# Antibody contacts with a bacterial Holliday junction resolvase

The target was a bacterial Holliday junction resolvase, with the sequence: MVNGKQKGSAGERELAGKLREHGFTARRSQQFCGAAGDSDVLCTELAEYHIECKRVEKLNVDNAMDQSLRDCKDKTPIVCHRRNHKPWLVTMYLEDWLKLVKNER

The starting antibody Fv, numbered sequentially along each chain, was: VH: QVQLQESGGDLVKPGGSLRLSCAASGFTFEDKSMNWVRQAPGKGLEWLSSIAVGDIRINYADSVKGRFTISRDNAKNSLYLQMNSLRAEDTAVYYCARLNYSTSEDDDSGYWGQGTLVTVSS VL: QSALTQPPSASGSPGQSVTISCTGTSSDIGYEDYVSWYQQHPGKAPKLMIYEDDLRASGVPDRFSGSKSGNTASLTVSGLQAEDEADYFCSSLAIGGRYVFGGGTKLTVL

Modelled complex:
């Protein structure tokens, strides 16, 4: 098993790969900056979102969303998360989701 | 185990058409982007086309754009390449492949089929 | 024609190390997530050796290693063995969602 930092980066690589399967231009955020507040995964088509990536078996969704909100600046905060052998889920605030629904047809 | 098996390669005259198929097994086909790659005799690999999950993005190499059409049928776990207006330079072994790798449980060997030979000759 | 530049050949004696380079523009190799390396023996399909720059595919011996610095990726084969004689190709996902391959390197074991 890789250490905790490498395990976090493995989850980000996995999410970026999943987005690429759907045709998105995605990569994990480069560690060159290492700055707190940068999205964990960069995706050109999702540039308005701040993406926090959590690859854990137990997620405190409120804490994860609080972190995303602290770091999102002017972007919409979301959390993409997955447990072993389960689909990727995305969590966002209801108001942000309703904006998307309202804009679709 | 991941398996990809191409079929439909044949001898075709210039200007003709051919449809290649790729049967997939051992993974959740509908969750993966798929690719066609060819290799002319004695030459390197040339990527031709990709099709993303949900058919949101389809891409073609300039050498085949307008002549080749990639498609998939998720219910049949099958990938297709419709090749029209064939030319002598299209002579190659054609592979279907998964080219998008990650650290997930599906990153093993077997991401390429064995290939099917297309010969375009008078 | 190839977006990624590889030397056309490389050679080494059994037990030595050989490094094969793969260079592209920042949009072809330095921008996209990761480089992959493939081994191809004559008459066979390509086999994935390295993905995500430096991760070995399942069943690949640890004498194969990959790295990337700037716009150049490298495949190193240490402890060279006769069965390592093959063609080697690098690839990456370029801007615009297109995959690109290097022209290939024929590795000869002397």
């Amino acid at each position: 098993m890789v250490n905790g930092k490498q395990k976090g980066s493995a989850g980000e690589r996995e999410l970026a790969g999943k987005l690429r399967e759907h045709g998105f231009t995605a990569r994990r955020s480069q560690q060159f900056c290492g700055a707190a507040g940068d999205s964990d995964v960069l995706c050109t088509e999702l540039a308005e979102y701040h993406i926090e990536c959590k690859r854990v078996e137990k997620l405190n969704v409120d804490n994860a969303m609080d972190q995303s909100l602290r770091d999102c600046k002017d972007k919409t905060p979301i959390v993409c998360h997955r447990r072993n052998h389960k689909p990727w889920l995305v969590t966002m605030y209801l108001e942000d989701w309703l904006k998307l629904v309202k804009n679709e047809r | 185990q991941v398996q990809l098996q191409e079929s439909g390669g044949d001898l075709v005259k210039p200007g003709g058409s051919l449809r290649l198929s790729c049967a997939a097994s051992g993974f959740t086909f509908e969750d993966k982007s798929m690719n066609w790659v060819r290799q002319a005799p004695g030459k390197g690999l040339e990527w031709l086309s990709s099709i993303a999950v949900g058919d949101i993005r389809i891409n073609y190499a300039d050498s085949v754009k307008g002549r080749f059409t990639i498609s998939r049928d998720n219910a049949k776990n099958s990938l297709y390449l419709q090749m029209n207006s064939l030319r002598a330079e299209d002579t190659a072994v054609y592979y279907c492949a998964r080219l998008n790798y990650s650290t997930s449980e599906d990153d093993d060997s077997g991401y390429w089929g064995q290939g099917t030979l297309v010969t375009v000759s008078s | 024609q190839s977006a990624l530049t590889q030397p056309p050949s490389a050679s080494g004696s059994p037990g030595q190390s050989v490094t094969i380079s793969c260079t592209g523009t920042s949009s072809d190799i330095g921008y996209e997530d990761y480089v992959s390396w493939y081994q191809q023996h004559p008459g066979k399909a390509p086999k994935l050796m390295i993905y995500e720059d430096d991760l070995r595919a399942s069943g690949v011996p640890d004498r194969f290693s990959g790295s990337k610095s700037g716009n150049t990726a490298s495949l190193t084969v240490s402890g060279l063995q006769a069965e390592d004689e093959a063609d080697y190709f690098c690839s990456s996902l370029a801007i615009g969602g297109r995959y690109v391959f290097g022209g290939g390197t024929k590795l000869t074991v002397l």

All structures and changes in binding described here were predicted, not measured.

## The heavy-chain loops and the target helix

The first mutant changed heavy-chain serine 33 to aspartate and threonine 103 to valine. Ser33 had hydrogen-bonded to target Glu21 through both backbone and side chain, while Thr103 only grazed target Arg13. The prediction flagged a large possible loss of affinity. No reliable pose emerged, but a carboxylate beside Glu21 would plausibly have been repelled.

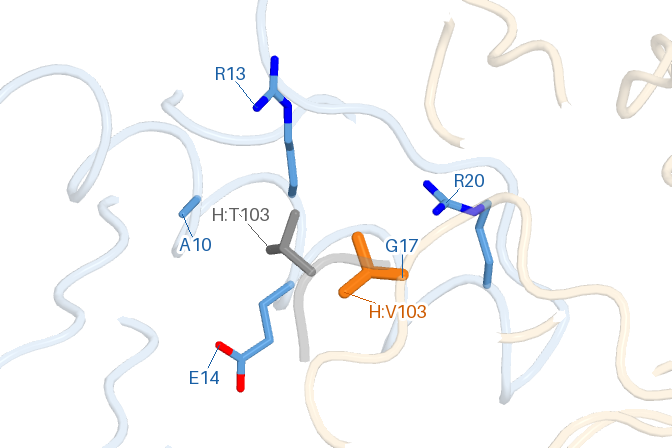
Heavy-chain threonine 103 to valine, overlaid on the earlier pose near target Arg13 and Glu14, with the old side chain gray, the new one orange and target residues blue. Here and below, any dashes link polar atoms that lie close in one sampled model; some don't hold up in repeat predictions, and the text doesn't count them.

Next, heavy-chain asparagine 100 to glycine and glutamate 105 to glutamine were combined with light-chain aspartate 33 to asparagine. Asn100 had hydrogen-bonded to target Arg20, Glu21 and the Gly17 backbone, Glu105 had paired with target Arg82, and Asp33 had brushed target Arg27. The model suggested lower affinity than before and could not place the antibody confidently. Removing the asparagine's bonding network was a likely, though unisolated, cause.

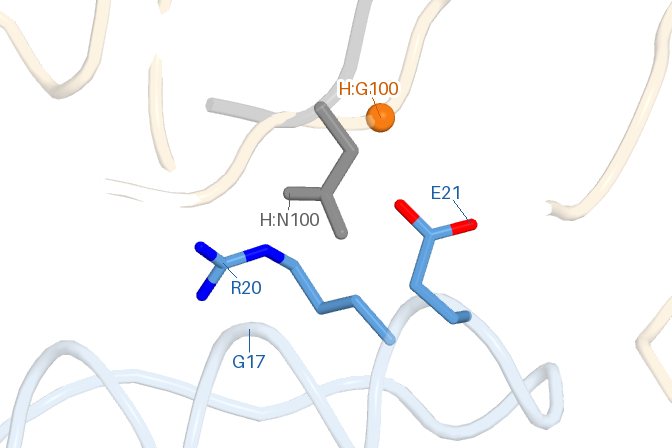
Heavy-chain asparagine 100 to glycine, with target Gly17, Arg20 and Glu21.

Heavy-chain threonine 103 to asparagine altered only the residue that grazed target Arg13. Predicted binding held steady. Asn103 made no lasting contact, suggesting that this position contributed little.

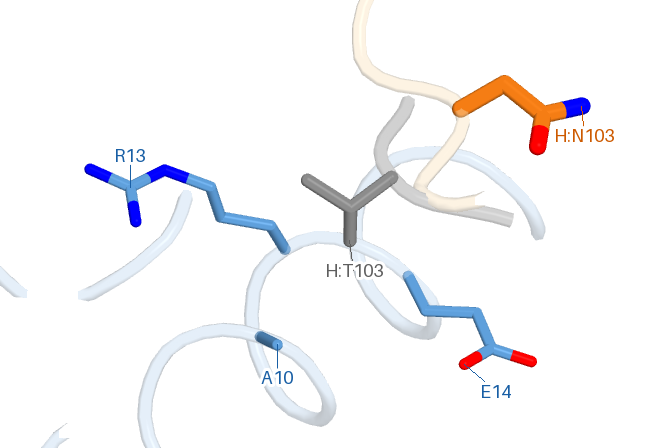
Heavy-chain threonine 103 to asparagine, with target Ala10, Arg13 and Glu14.

Heavy-chain valine 53 to tyrosine replaced a residue that lay against target Glu21 and His22 and shared a backbone hydrogen bond with Glu21. Affinity was estimated to be below that of the baseline, still the starting design. The pose was uncertain, but an aromatic ring may have been too large where two backbones approached so closely.

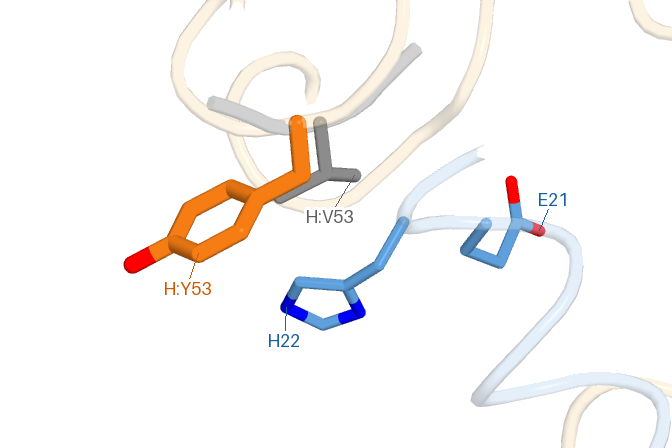
Heavy-chain valine 53 to tyrosine, with target Glu21 and His22.

Another mutant joined heavy-chain serine 33 to histidine and isoleucine 56 to serine with light-chain aspartate 33 to glutamate. Ser33 had held target Glu21, Ile56 had no stable partner, and Asp33 had skimmed target Arg27. With these mutations, engagement was expected to be severely impaired. No dependable pose was found; crowding of Glu21 by the histidine ring was one possible explanation.

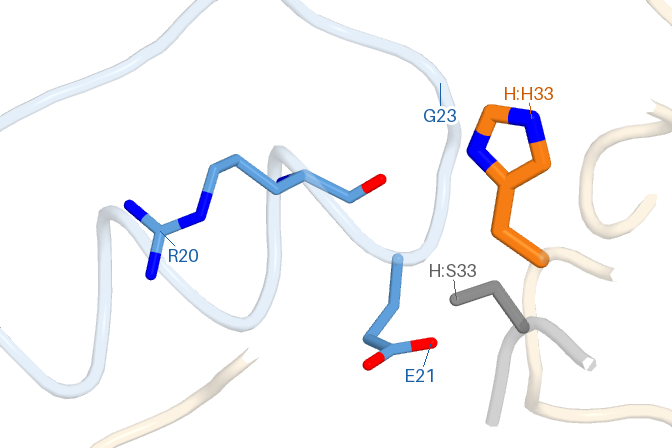
Heavy-chain serine 33 to histidine, with target Arg20, Glu21 and Gly23.

## The two chains around target Arg20 and Glu21

Light-chain tyrosine 34 to tryptophan enlarged a ring in marginal contact with target Arg28. Applied to the baseline, it was predicted to be neutral for binding. Trp34 rested against target Arg20 and Arg27, as aromatic rings often do with arginine, but these contacts brought no evident benefit.

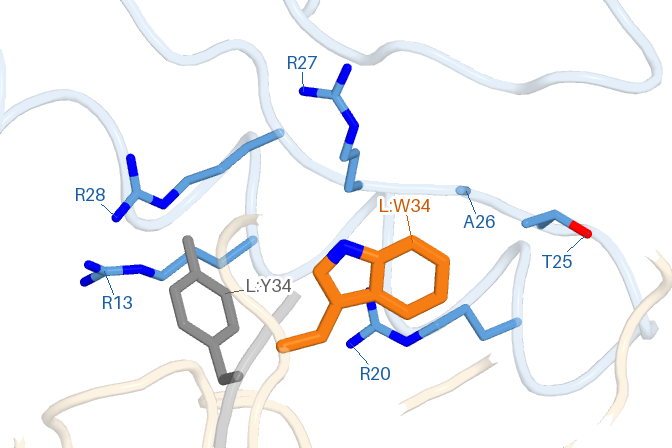
Light-chain tyrosine 34 to tryptophan, with target Arg20, Arg27 and Arg28.

Heavy-chain serine 33 to tyrosine and alanine 52 to histidine replaced small residues touching target Glu21 and His22, respectively. The pair was flagged for a possible steep drop in computed affinity. The complex could not be modelled with confidence, and two added rings probably exceeded the space at the end of the target helix.

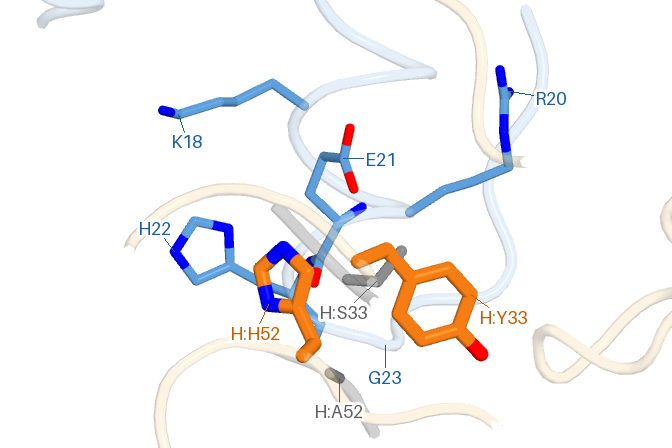
Heavy-chain serine 33 to tyrosine and alanine 52 to histidine, overlaid on the earlier pose near target Glu21 and His22.

Heavy-chain serine 33 to asparagine, at the contact with target Glu21, was then tested with light-chain tyrosine 31 to glycine and aspartate 33 to glutamate, both at the fringe of target Arg27. The model left affinity about where it was. Asn33 kept the backbone bond to Glu21 and added one to the target Arg20 backbone. On the light chain, Gly31 lost contact and Glu33 stayed peripheral, while Glu32 gained a salt bridge and backbone bond to Arg27. A compact, neutral residue thus seemed tolerable at heavy-chain position 33, although the new light-chain contacts may have compensated.

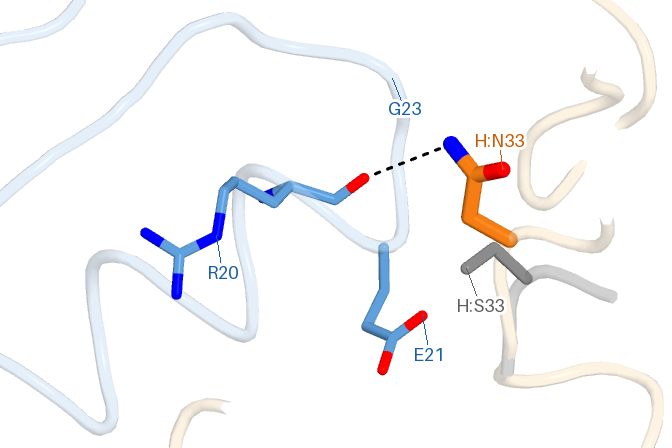
Heavy-chain serine 33 to asparagine, with target Arg20, Glu21 and Gly23.

Heavy-chain serine 33 to arginine accompanied light-chain aspartate 33 to glutamate and tyrosine 34 to tryptophan. The serine had bonded to target Glu21, and the other two had lightly touched target Arg27 and Arg28. Predicted binding deteriorated, with no trustworthy pose. Both light-chain mutations had appeared in neutral mutants, so the arginine was the likelier cause, perhaps too long despite its complementary charge.

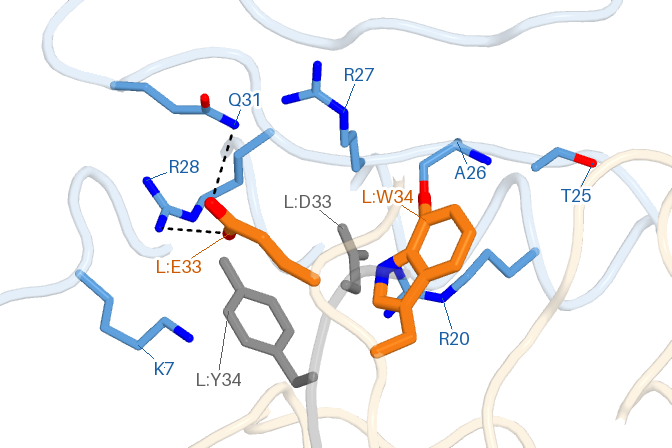
Light-chain tyrosine 34 to tryptophan and aspartate 33 to glutamate, with target Arg20, Arg27 and Arg28.

Heavy-chain asparagine 100 to aspartate preserved the shape of the residue linking target Gly17, Arg20 and Glu21. Its estimated affinity fell short of the baseline, and its pose was unresolved. Aspartate, like the earlier glycine, lacks a side-chain hydrogen-bond donor, which the Gly17 carbonyl and Glu21 carboxylate probably required.

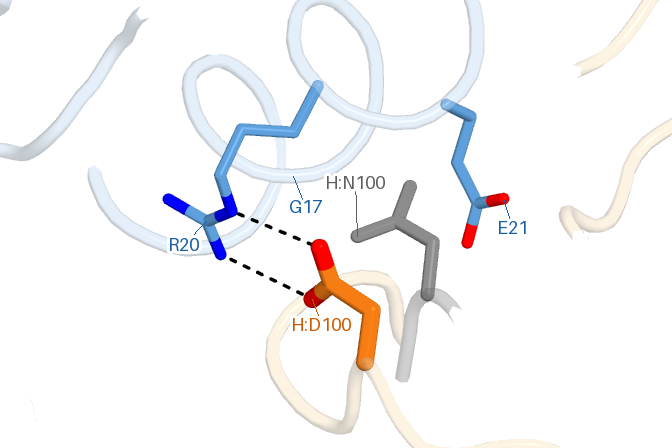
Heavy-chain asparagine 100 to aspartate, with target Gly17, Arg20 and Glu21.

## The light-chain loops and the target strands

Light-chain leucine 93 to arginine was paired with isoleucine 95 to tyrosine. Leu93 had leaned on target Arg20, whereas Ile95 had no consistent contact. Engagement was expected to be enhanced, and this mutant became the baseline. Arg93 still lay against Arg20 and now hydrogen-bonded to the backbone of target Arg20 and Phe24. Tyr95 found no steady partner, while light-chain Tyr31 gained contact with target Leu42. The backbone bonds offered the clearest explanation, although neither mutation was tested alone.

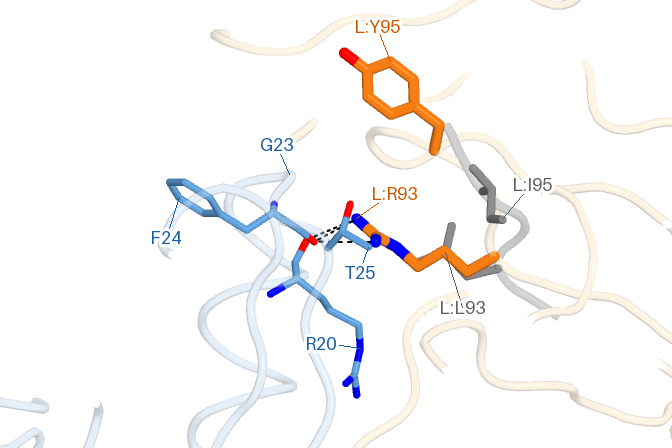
Light-chain leucine 93 to arginine and isoleucine 95 to tyrosine, with target Arg20, Gly23, Phe24 and Thr25.

Light-chain glutamate 32 to methionine replaced a residue that, in this baseline, hydrogen-bonded to target Thr44. The mutation strongly favored predicted binding and was carried forward. Met32 settled across target Thr25, Ala26, Arg27 and Leu42. Its flexible, nonpolar side chain probably suited this strand surface better than a carboxylate, which is costly to strip of water. That evidently outweighed two lost light-chain contacts, the Tyr34 bond to the target Arg28 backbone and the Asp53 salt bridge to Arg27.

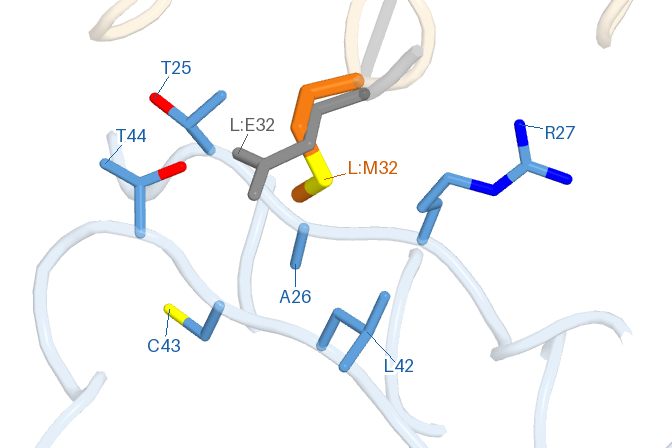
Light-chain glutamate 32 to methionine, with target Thr25, Ala26, Arg27, Leu42 and Thr44.

Light-chain glutamate 52 to leucine and tyrosine 95 to arginine followed. Glu52 had formed salt bridges with target Arg13 and Arg20, and Tyr95 by now rested on target Thr44 and Glu45. The model flagged a possible affinity loss. Leu52 scarcely reached the arginines, Arg95 made no stable contact, and light-chain Tyr31 left target Cys33 and Leu42. The missing salt bridges were a plausible cause, though the two mutations could not be separated.

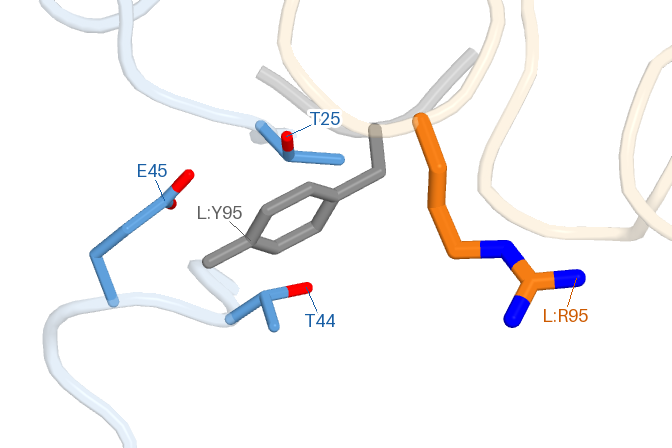
Light-chain tyrosine 95 to arginine, with target Thr25, Thr44 and Glu45.

## The target surface from Arg20 to Arg27

Heavy-chain serine 33 to lysine placed a positive charge where the serine had bonded to target Glu21. The model suggested far lower affinity than the baseline. Lys33 retained the backbone bond and packing, but formed neither a side-chain hydrogen bond nor a salt bridge. Light-chain Arg93 also left target Arg20 and bonded to Thr25. As with arginine, the long side chain probably fitted poorly, here disturbing a neighboring contact.

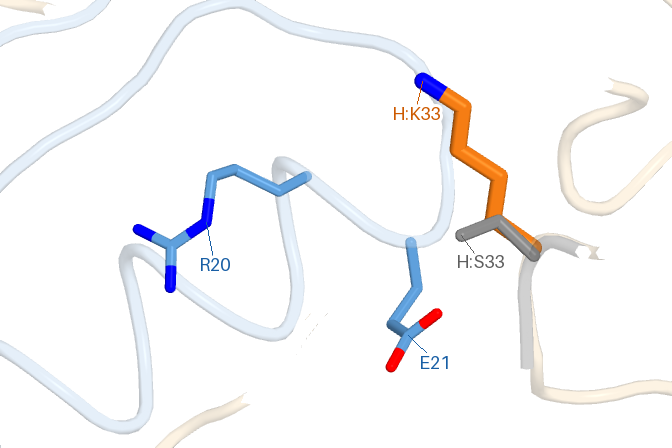
Heavy-chain serine 33 to lysine, with target Arg20 and Glu21.

Heavy-chain alanine 52 to proline, beside target His22, was combined with light-chain tyrosine 95 to valine, over target Thr44 and Glu45. Computed binding was essentially unchanged. Pro52 touched target His22 and Gly23, while Val95 lost contact. Heavy-chain Ser33 lost its side-chain bond to Glu21, and heavy-chain Arg57 its links to Gly23 and Glu45. The contacts did not explain why these losses cost so little.

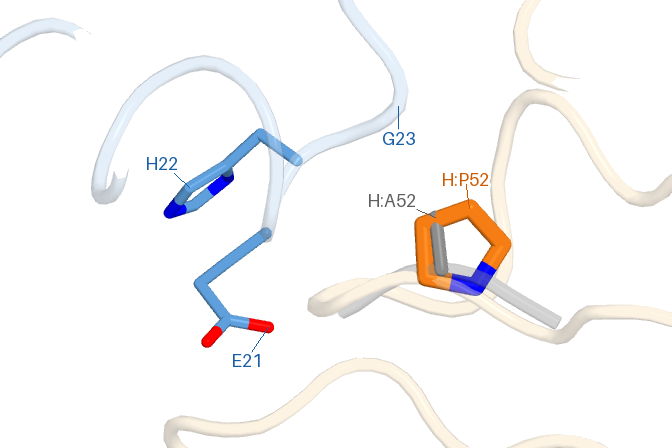
Heavy-chain alanine 52 to proline, with target Glu21, His22 and Gly23.

Heavy-chain alanine 52 to serine, again at target His22, came with light-chain tyrosine 31 to glutamate and methionine 32 to aspartate. Tyr31 had bonded to target Arg27 and the Gln30 backbone and lain against Arg27, Cys33 and Leu42, while Met32 covered the adjoining strand surface. Affinity was estimated to be far below the baseline. Ser52 kept its contact, but both acids merely grazed Arg27, and light-chain Tyr95 left target Glu45. This patch apparently needed nonpolar coverage more than charge pairing.

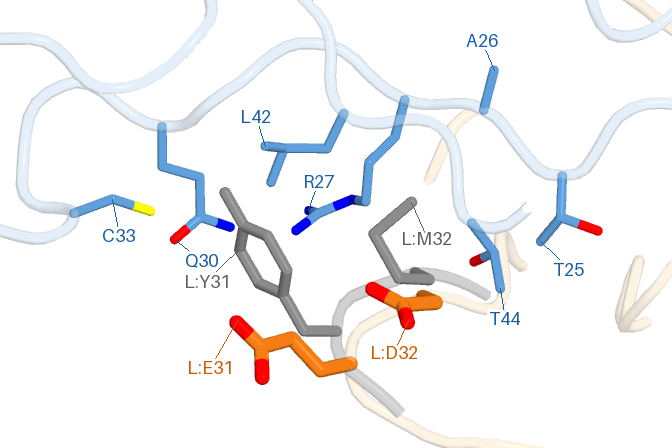
Light-chain tyrosine 31 to glutamate and methionine 32 to aspartate, with target Thr25, Arg27, Cys33 and Leu42.

Light-chain arginine 93 to lysine kept the charge of the residue bonded to the target Arg20 and Phe24 backbone. Engagement was predicted to be greatly impaired. Lys93 made only glancing contacts, and in the same loop Tyr95 left target Thr44 and Glu45 while Gly96 lost its backbone bond to target Thr25. The broad guanidinium group, able to donate to several carbonyls at once, probably anchored the loop in a way that charge alone could not.

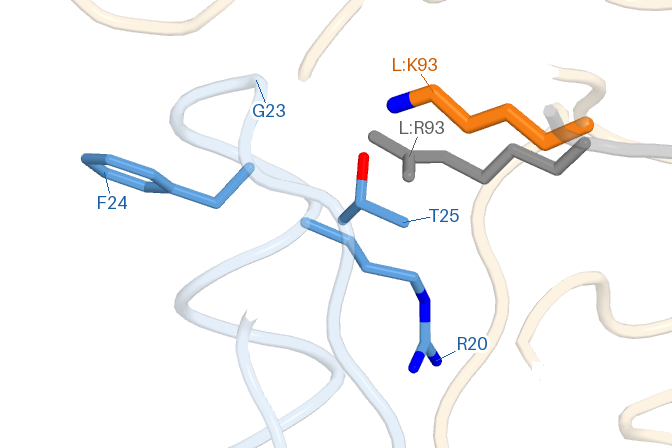
Light-chain arginine 93 to lysine, with target Arg20, Gly23, Phe24 and Thr25.

Heavy-chain isoleucine 56 to serine was combined with light-chain aspartate 28 to glutamine and tyrosine 31 to phenylalanine. Only Tyr31 had made steady contacts, with target Arg27, Gln30, Cys33 and Leu42. Applied to the baseline, the set favored predicted binding and was retained. Ser56 gained a hydrogen bond to the target His22 backbone, and Gln28 had no regular partner. Phe31 kept the backbone bond to Arg27 and the packing on Arg27 and Leu42, so the tyrosine hydroxyl seemed dispensable. The new serine bond may have helped, but no mutant isolated it.

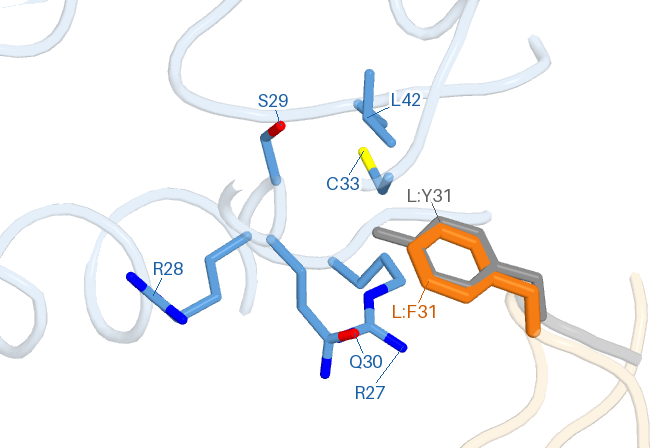
Light-chain tyrosine 31 to phenylalanine, with target Arg27, Gln30, Cys33 and Leu42.

## The interface as a whole

This last mutant was the best design, with a confidently modelled interface and far stronger predicted binding than the start. It carried heavy-chain Ser56 and light-chain Gln28, Phe31, Met32, Arg93 and Tyr95.

Its sequence was: VH: QVQLQESGGDLVKPGGSLRLSCAASGFTFEDKSMNWVRQAPGKGLEWLSSIAVGDSRINYADSVKGRFTISRDNAKNSLYLQMNSLRAEDTAVYYCARLNYSTSEDDDSGYWGQGTLVTVSS VL: QSALTQPPSASGSPGQSVTISCTGTSSQIGFMDYVSWYQQHPGKAPKLMIYEDDLRASGVPDRFSGSKSGNTASLTVSGLQAEDEADYFCSSRAYGGRYVFGGGTKLTVL

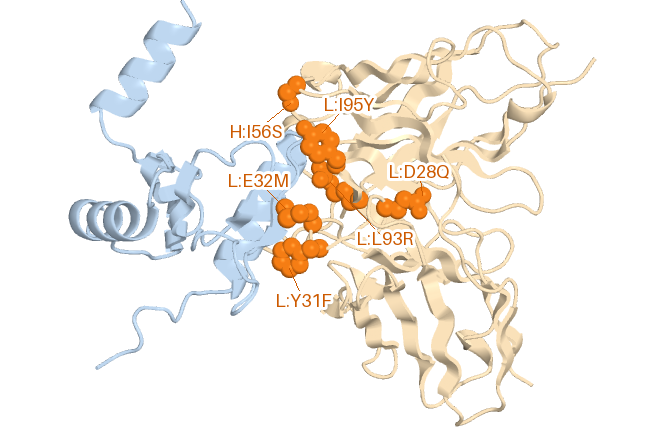
The final complex, with the target pale blue, the antibody pale orange and side chains differing from the start as orange spheres.

Around target Glu21 and His22, the predictions favored compact heavy-chain residues: a small, neutral, polar side chain at 33, a hydrogen-bond-donating amide at 100, and modest bulk at 52 and 53. Serine at 56 reached the target backbone, and Lys32 supplied a salt bridge to Glu21.

On the light chain, they favored arginine at 93 for the target Arg20 and Phe24 backbone, and methionine at 32 beside an aromatic ring at 31 for the surface spanning target Thr25 to Arg27 and Leu42. Glutamate at 52, facing target Arg13 and Arg20, appeared worth keeping, whereas heavy-chain 103 and light-chain 34 and 95 tolerated some change.

The predictions argued against charged or bulky residues at heavy-chain 33, tyrosine at heavy-chain 53, loss of the heavy-chain Asn100 amide, acids at light-chain 31 and 32, and lysine as a substitute for light-chain Arg93. Overall, they favored close fit, hydrogen bonds to the target backbone and nonpolar coverage of its strands over simply adding opposite charges.